# A minibinder for a Brix domain protein

The target is the probable Brix domain-containing ribosomal biogenesis protein from Methanococcales.

Target sequence: MNNMIITTSRKPSQRTRSFANDLARALNVEYLTRGKTPLREIFEYYDKVIIIEEFKGNPGKLKIYDVLRNRILSMFISIKLQKEVCGERVTNDNGLAVKYTENTKEYCNLFLDYGFEFVEDSDFVMSFEKVKYRNPPTDKNKMVLFSIQFYKNDRKVGPLIRVKSIKTFDKIDVK

Starting binder: NILIPIVKIIIEIIASIIHPIFFRRQRRRRRRSSSSSSSDDDDADAIDAIILKILAFLYRQLQRLLRRLEQ

Backbone model:
Amino acid sequence: MNNMIITTSRKPSQRTRSFANDLARALNVEYLTRGKTPLREIFEYYDKVIIIEEFKGNPGKLKIYDVLRNRILSMFISIKLQKEVCGERVTNDNGLAVKYTENTKEYCNLFLDYGFEFVEDSDFVMSFEKVKYRNPPTDKNKMVLFSIQFYKNDRKVGPLIRVKSIKTFDKIDVK
Amino acid sequence: NILIPIVKIIIEIIASIIHPIFFRRQRRRRRRSSSSSSSDDDDADAIDAIILKILAFLYRQLQRLLRRLEQ
């Protein structure tokens, strides 16, 4: 990924920091400890900024800021850490390949539109997957729209991202 | 247009230079919270801030040029 960085909201919980690091390892993108750094300063130097925000102390929102086009892809999420998926931390030192189905192709295309880049062949794969339900949840707020699972050599390594909903915004408004 | 790939390469090179300078500056800022920062750290931050502003200016001008060439 060219000119992309991952950071968090301020004062992130340990779980949020762990997820940010897991995602940075999988994407081969640098994680910036947020500290007191204002978003305006980050946007001055980076074209794509992934920000992980919290809901009730857990990673709850994943935002992709497309700075050049002044727009945001915002996703309500829940996650599993790499240690929760495969018991260890796993780093992608190579390019990132992609998988999707006909049912998830539109979400992969949305990530491509927001600046994600994939290689044709790699041992590390970002997979856009639909969740199968035996009994669909009655509360639609608990429905998962799609998930993102990371694989290395066809083995699930995580992190896992369950996307509950997507919103786009045509303006970046930072103080 | 032959200029489009050339401008893209230059933009990528500039971004690759910005990244490490930005991060070394952020590391110094974290150290200052310990109240043991030296005047050498303050001088290095000032130099890095100037370098980053120049590079960011060039980066944004080249992005504007690329956008015009792609129209």
């Amino acid at each position: 990924m060219n000119n992309m960085i991952i950071t968090t909201s301020r004062k992130p919980s340990q779980r949020t920091r762990s997820f940010a690091n897991d995602l940075a390892r999988a994407l081969n993108v640098e994680y910036l400890t947020r500290g007191k750094t204002p978003l305006r300063e980050i946007f001055e130097y980076y074209d794509k900024v992934i920000i992980i925000e919290e809901f009730k102390g857990n990673p709850g929102k994943l935002k992709i800021y497309d700075v050049l086009r002044n727009r945001i892809l915002s996703m309500f999420i829940s996650i599993k850490l790499q240690k929760e998926v495969c018991g260890e931390r796993v780093t992608n030192d190579n390019g990132l390949a992609v998988k999707y189905t006909e049912n998830t192709k539109e979400y992969c295309n949305l990530f491509l539109d927001y600046g994600f880049e994939f290689v044709e062949d790699s041992d590390f794969v970002m997979s856009f997957e639909k969740v199968k339900y035996r009994n669909p949840p009655t509360d639609k707020n608990k429905m998962v729209l799609f998930s993102i699972q990371f694989y290395k050599n066809d083995r699930k390594v995580g992190p896992l991202i369950r996307v509950k909903s997507i919103k786009t915004f045509d303006k970046i408004d930072v103080k | 247009n032959i200029l489009i790939p050339i401008v893209k390469i230059i933009i990528e090179i500039i971004a690759s230079i910005i990244h490490p300078i930005f991060f070394r500056r952020q590391r110094r800022r974290r150290r200052r919270s310990s109240s043991s920062s030296s005047s050498d750290d303050d001088d290095a931050d000032a130099i890095d801030a100037i370098i980053l502003k120049i590079l960011a200016f060039l980066y944004r001008q080249l992005q504007r040029l690329l956008r015009r060439l792609e129209q």

All structures and binding outcomes here come from computation rather than experiment.

## The polar contacts of helices 1 and 3

Trial 1 mutates binder arginine 29 to histidine and glutamine 63 to histidine. Arg29, on helix 1, forms a salt bridge with target Glu41; Gln63, on helix 3, rests against target Leu68. The ranking is about the same, so the starting design remains the running best. His63 still meets Leu68, while His29 loses the bridge, which may therefore be dispensable.

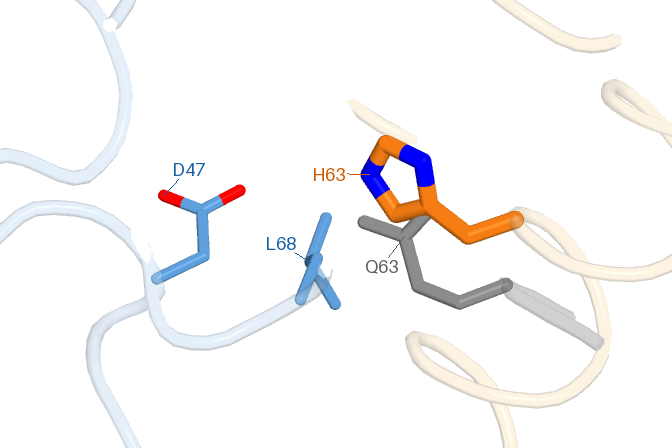
Glutamine 63 to histidine near target Asp47 and Leu68, with the old side chain gray, the new orange and target residues blue. Here and below, any dashes link polar atoms that lie close in one sampled model; the text goes by what most predictions agree on, which may be fewer bonds.

Trial 2 changes histidine 19 to asparagine and arginine 60 to lysine. His19 touches target Glu30 and hydrogen-bonds to Tyr46; Arg60 grazes target Glu44. Predicted binding is stronger, and this becomes the running best. Asn19 keeps the hydrogen bond, Lys60 remains peripheral, and binder Phe22 now reaches target Ile5. A smaller residue at 19 may let helix 1 settle, though neither mutation is tested alone.

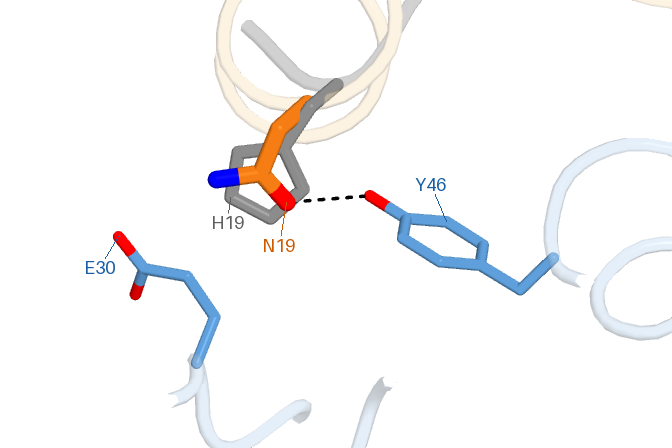
Histidine 19 to asparagine beside target Glu30 and Tyr46.

Trial 3 takes glutamine 26 to methionine and glutamine 63 to tyrosine. Gln26 lies against target Leu32 and hydrogen-bonds to Thr37; Gln63 meets target Leu68. The variant ranks higher, and both mutations carry forward. Each new residue keeps its leucine partner, the Thr37 bond disappears, and binder Tyr59 gains contact with Leu68. Less polar side chains plausibly suit these leucines better.

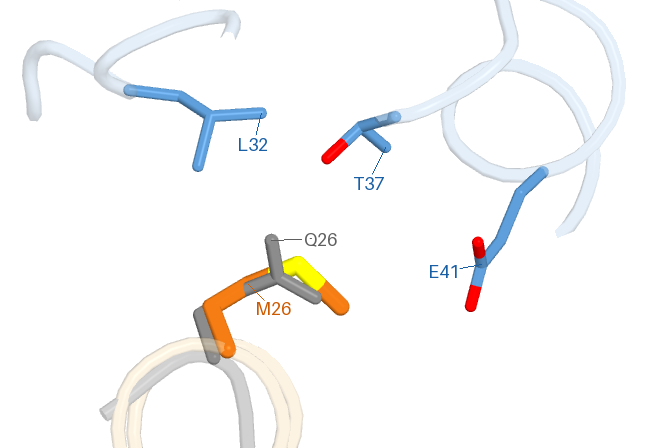
Glutamine 26 to methionine near target Leu32, Thr37 and Glu41.

Trial 4 combines glutamate 12 to valine, alanine 15 to glycine, asparagine 19 to glutamine and lysine 53 to tyrosine. On the target, Glu12 brushes Asn2, Ala15 contacts Asn3, Asn19 bonds to Tyr46, and Lys53 skims Glu44 and Tyr45. Predicted affinity hardly moves, so nothing is kept. Val12 packs against Asn2 and Gln19 adds target Glu30, but Gly15 loosens from Asn3 and Tyr53 contributes little contact. Small gains and losses may cancel.

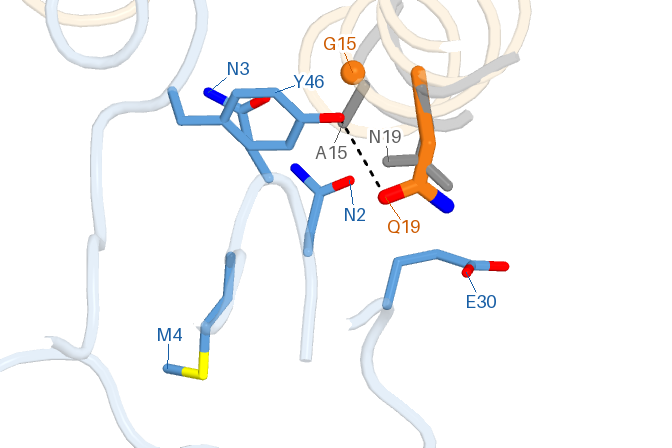
Asparagine 19 to glutamine and alanine 15 to glycine near target Asn3, Glu30 and Tyr46.

## The surface around target Leu32 and Tyr45

Trial 5 mutates phenylalanine 23 to tryptophan, methionine 26 to isoleucine, leucine 52 to phenylalanine and tyrosine 63 to tryptophan. Phe23 covers target Ile5, Glu30, Tyr31 and Leu32; the others touch target Leu32, Tyr45 and Leu68, respectively. This design ranks far lower. The binder shifts, its Asn19 bonds to target Tyr45 instead of Tyr46, and Trp63 moves to target Asn2. The combined bulk probably cannot fit the earlier arrangement.

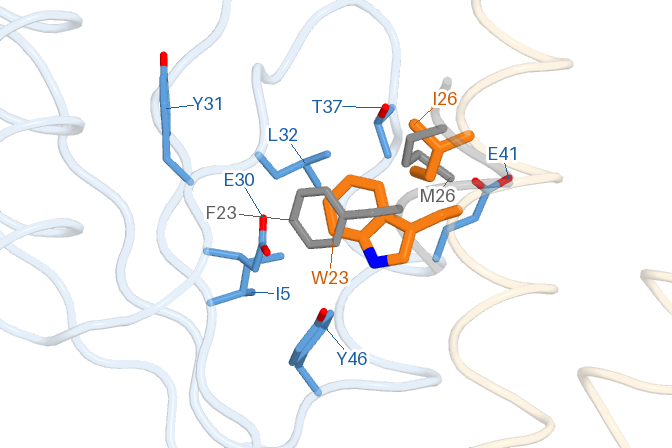
Phenylalanine 23 to tryptophan and methionine 26 to isoleucine around target Ile5, Leu32 and Thr37.

Trial 6 pairs phenylalanine 23 to methionine, on that same patch, with aspartate 43 to valine, at a helix 2 position without lasting target contact. Predicted binding is essentially unchanged, and the running best stands. Met23 holds target Glu30 and Leu32 but gives up Ile5 and Tyr31, while binder Phe22 gains target Ile42. A flexible hydrophobic chain seems able to replace the ring.

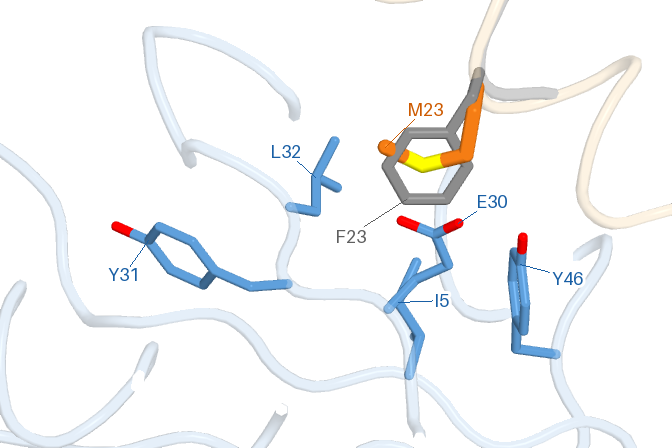
Phenylalanine 23 to methionine beside target Glu30 and Leu32.

Trial 7 changes phenylalanine 22 to tyrosine and arginine 29 to proline. Phe22 sits among target Ile5, Leu32, Tyr45 and Tyr46; Arg29 pairs with target Glu41. Predicted affinity is far lower, and no reliable bound arrangement emerges. Either mutation could be responsible: burying a hydroxyl is costly, and proline disrupts helical hydrogen bonding.

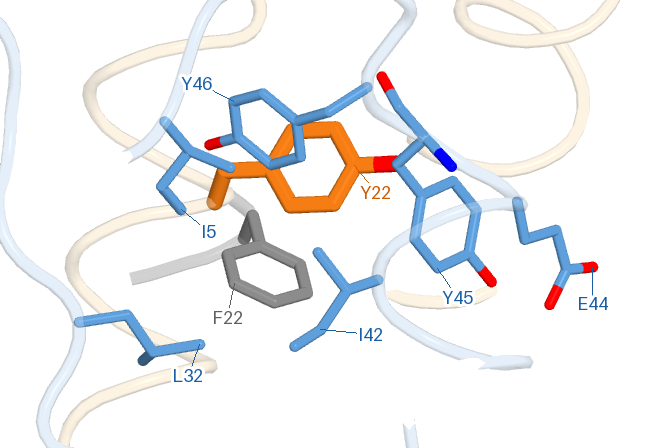
Phenylalanine 22 to tyrosine, overlaid on the earlier pose, among target Ile5, Leu32, Tyr45 and Tyr46.

Trial 8 alters helix 3, with leucine 52 to arginine and tyrosine 59 to histidine. Leu52 leans on target Tyr45, and Tyr59 on target Asn3, Asp47 and Leu68. The variant is predicted to bind much more weakly and cannot be placed with confidence. A charge at a hydrophobic contact, or a smaller ring at 59, may undermine the packing.

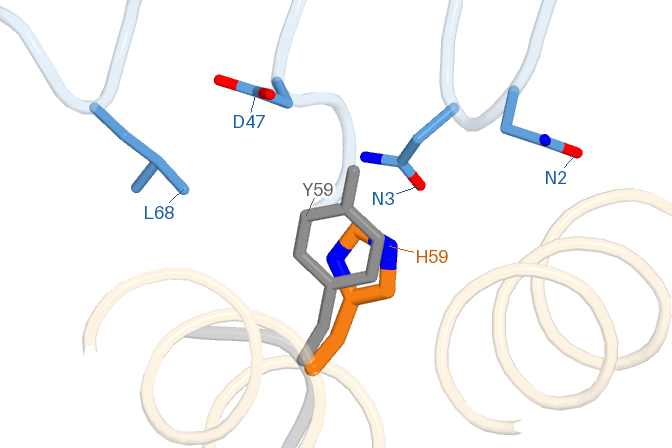
Tyrosine 59 to histidine, overlaid on the earlier pose, near target Asn3, Asp47 and Leu68.

Trial 9 returns asparagine 19 to histidine and mutates methionine 26 to arginine. Asn19 bonds to target Tyr46, and Met26 covers target Leu32. The pair ranks lower. Arg26 adds hydrogen bonds to target Thr33 and Thr37, yet binder Phe22, Phe23 and Arg25 lose target Ile5, Tyr31 and Glu41, respectively. The new bonds apparently do not repay the disturbance nearby.

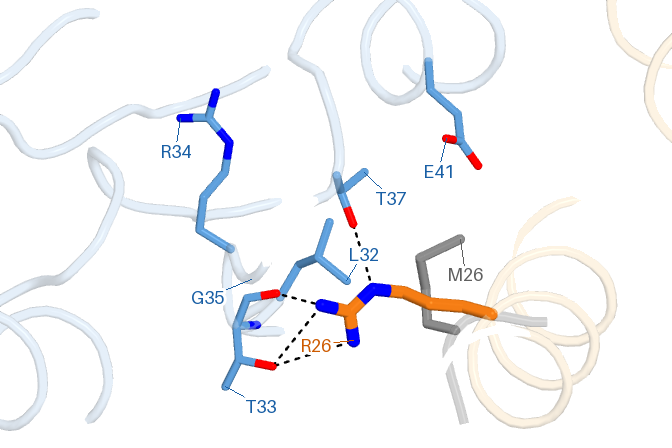
Methionine 26 to arginine near target Leu32, Thr33 and Thr37.

Trial 10 makes glutamate 12 to tyrosine and phenylalanine 23 to glycine mutations. Glu12 only brushes target Asn2, whereas Phe23 spans the target's Ile5 and Leu32 patch. Predicted binding is far weaker, with no dependable placement. Glycine removes the side chain and favors helices poorly, making it the likelier cause.

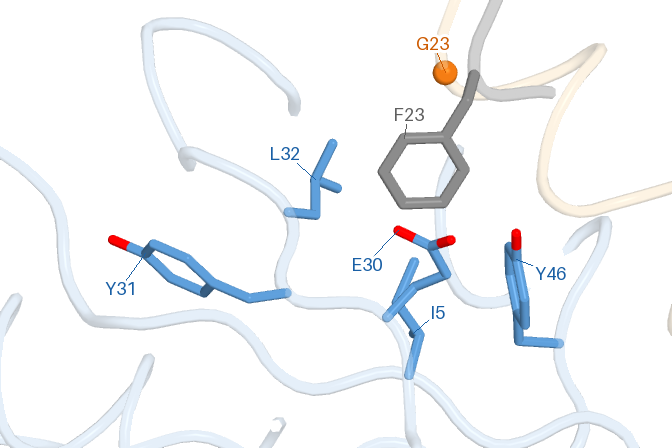
Phenylalanine 23 to glycine opposite target Ile5, Tyr31 and Leu32.

Trial 11 takes phenylalanine 23 to alanine, over the same patch, and alanine 49 to tyrosine, where the binder grazes target Tyr45. The design ranks far lower, and its position on the target is uncertain. Because alanine suits helices, lost packing at 23 is a plausible explanation, although Tyr49 could also crowd the interface.

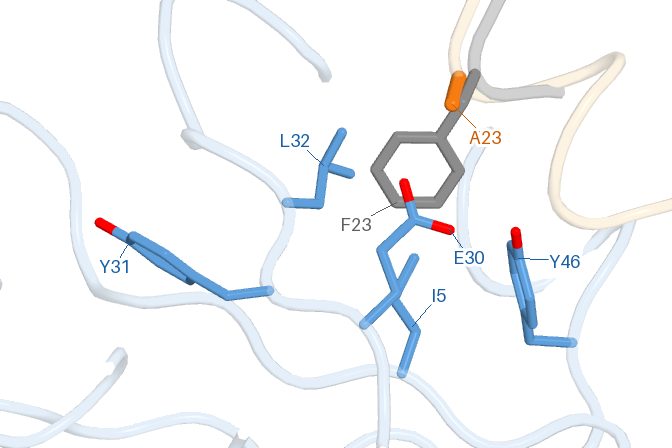
Phenylalanine 23 to alanine opposite target Ile5, Glu30 and Leu32.

## The flank around target Asn3 and Leu68

Trial 12 changes alanine 15 to isoleucine and isoleucine 18 to valine. Ala15 abuts target Asn3; Ile18 lightly touches target Asn3, Tyr45 and Tyr46. Predicted affinity is much lower. Ile15 still meets Asn3, but binder Tyr59 and Arg67 lose their packing against target Leu68 and Arg69. A branched residue at 15 might wedge this flank apart, though the contacts hardly explain so large a drop.

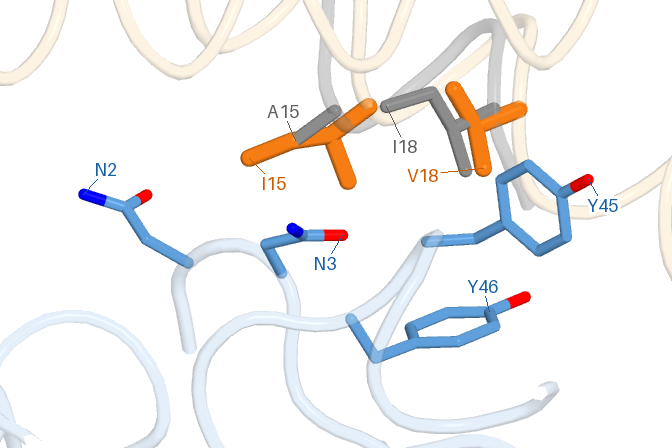
Alanine 15 to isoleucine and isoleucine 18 to valine near target Asn3, Tyr45 and Tyr46.

Trial 13 couples isoleucine 18 to valine, at that lightly engaged position, with tyrosine 63 to arginine, where the ring rests on target Leu68. The result is weaker predicted binding. Arg63 keeps Leu68 and forms a salt bridge with target Asp47, but approaches target Lys48, while binder Tyr59 loses Leu68. Repulsion may offset the bridge, and Val18 may also contribute.

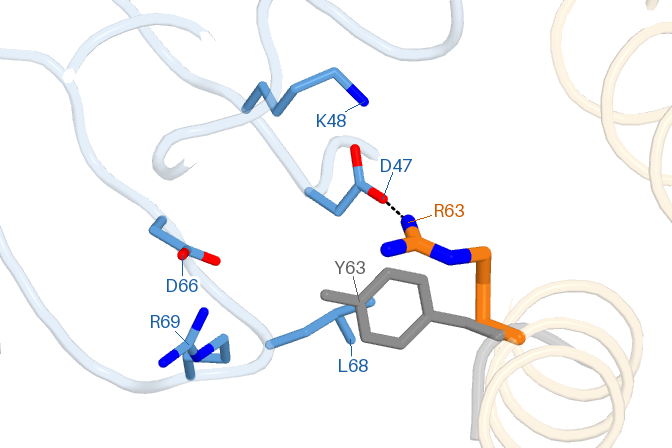
Tyrosine 63 to arginine near target Asp47, Lys48 and Leu68.

## The hydrophobic center and its polar rim

Trial 14 mutates glutamate 12 to tyrosine and phenylalanine 22 to valine. Glu12 skims target Asn2; Phe22 nestles between target Ile5, Leu32, Tyr45 and Tyr46. The variant ranks far lower. Tyr12 stays marginal, while Val22 keeps its other partners but loses Ile5. Valine is probably too short to fill this site.

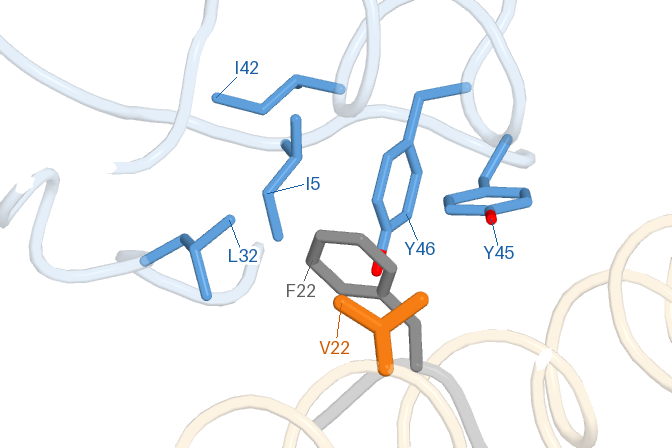
Phenylalanine 22 to valine among target Ile5, Leu32, Tyr45 and Tyr46.

Trial 15 combines glutamate 12 to lysine, phenylalanine 23 to threonine, arginine 29 to histidine and leucine 52 to phenylalanine. The original residues meet target Asn2 (lightly), the Leu32 patch, Glu41 and Tyr45, respectively. Binding is predicted to be far weaker, and no trustworthy complex results. Small, polar Thr23 fits the pattern of lost packing, but Phe52 also appears in trial 5, so the cause is unresolved.

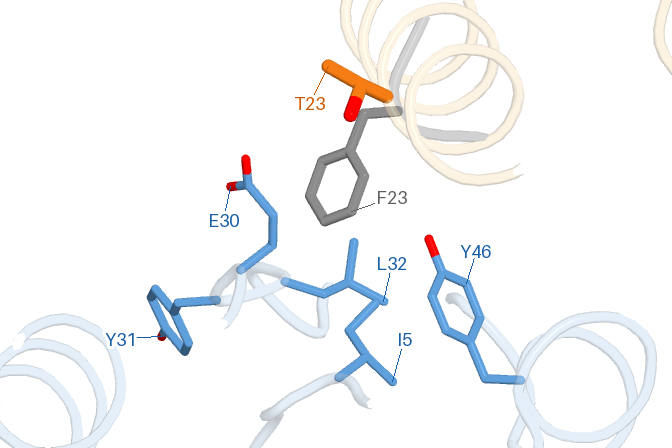
Phenylalanine 23 to threonine, overlaid on the earlier pose, near target Ile5, Glu30 and Leu32.

Trial 16 changes alanine 15 to glycine and phenylalanine 22 to tryptophan. Ala15 contacts target Asn3, and Phe22 occupies the site lined by target Leu32 and Tyr45. Predicted affinity is far lower. Trp22 adds target Ile42, but binder Met26 loses Leu32 and Gly15 scarcely reaches Asn3. Since Gly15 is tolerated in trial 4's combination, an oversized ring is the stronger suspect.

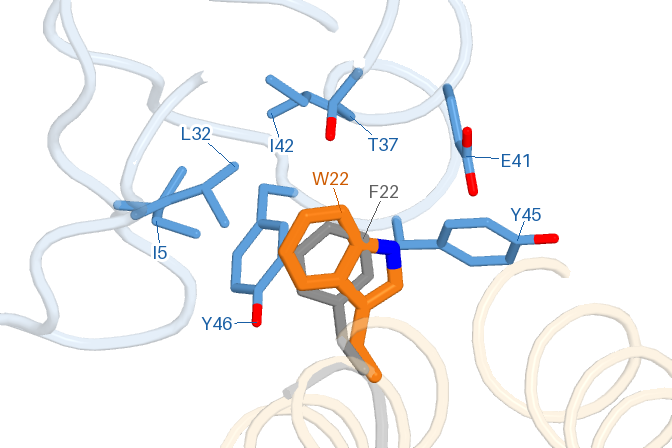
Phenylalanine 22 to tryptophan among target Leu32, Ile42, Tyr45 and Tyr46.

Trial 17 brings together valine 7 to threonine, phenylalanine 23 to methionine, alanine 46 to glycine and tyrosine 59 to lysine. Val7 and Ala46 lack persistent target contacts; Phe23 covers the target's Leu32 patch, and Tyr59 touches target Asn3, Asp47 and Leu68. The design is predicted to bind more tightly and becomes the running best. Met23 retains target Glu30 and Leu32. Lys59 hydrogen-bonds to Asn3 and forms a salt bridge with Asp47, which also gains a hydrogen bond from binder Tyr63. Binder Arg67 no longer sits near the like-charged target Arg69. With Met23 roughly neutral in trial 6, this polar rearrangement is the likely benefit, although Lys59 is never tested alone.

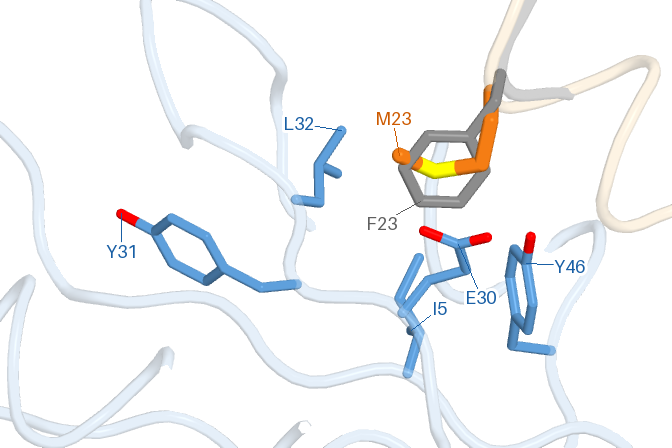
Phenylalanine 23 to methionine near target Ile5, Glu30 and Leu32.

## The interface as a whole

The overall best is the design from trial 17, which also carries the mutations of trials 2 and 3 and ranks far higher than the start, with a confidently predicted interface.

Final binder: NILIPITKIIIEIIASIINPIFMRRMRRRRRRSSSSSSSDDDDADGIDAIILKILAFLKKQLYRLLRRLEQ

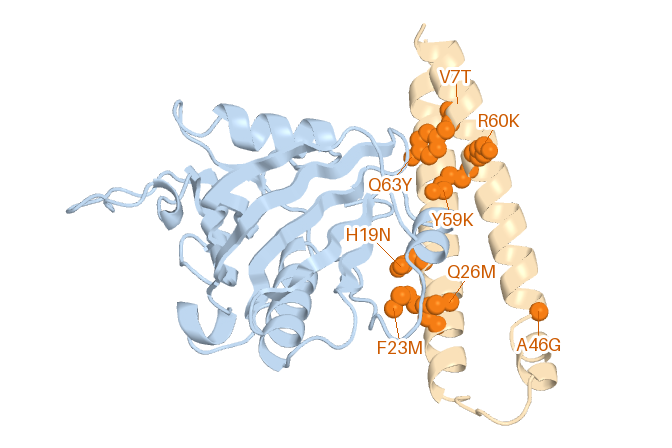
The final complex, with the target pale blue, the binder pale orange and side chains that differ from the start as orange spheres.

The predictions favor a closely fitted hydrophobic center on helix 1. Binder position 22 prefers phenylalanine, set among target Ile5, Leu32, Ile42, Tyr45 and Tyr46. Position 23 accepts phenylalanine or methionine, and Met26 adds cover over Leu32. Binder Ile18, Leu52 and Ala56 offer nonpolar surfaces to target Tyr45.

Around this center, the favored design keeps a small Ala15 against target Asn3, bonds Asn19 to target Tyr46, and directs Lys59 and Tyr63 toward target Asp47, with the tyrosine also covering Leu68. Binder Arg25 and Arg29 pair with target Glu41, and Lys53 with target Glu44, though the Arg29 bridge appears optional.

The predictions disfavor designs with valine, tyrosine or tryptophan at 22, small residues or tryptophan at 23, bulk at 15, proline within helix 1, or arginine at 26, 52 or 63. Each of these occurs alongside other mutations, so the individual warnings remain inferences.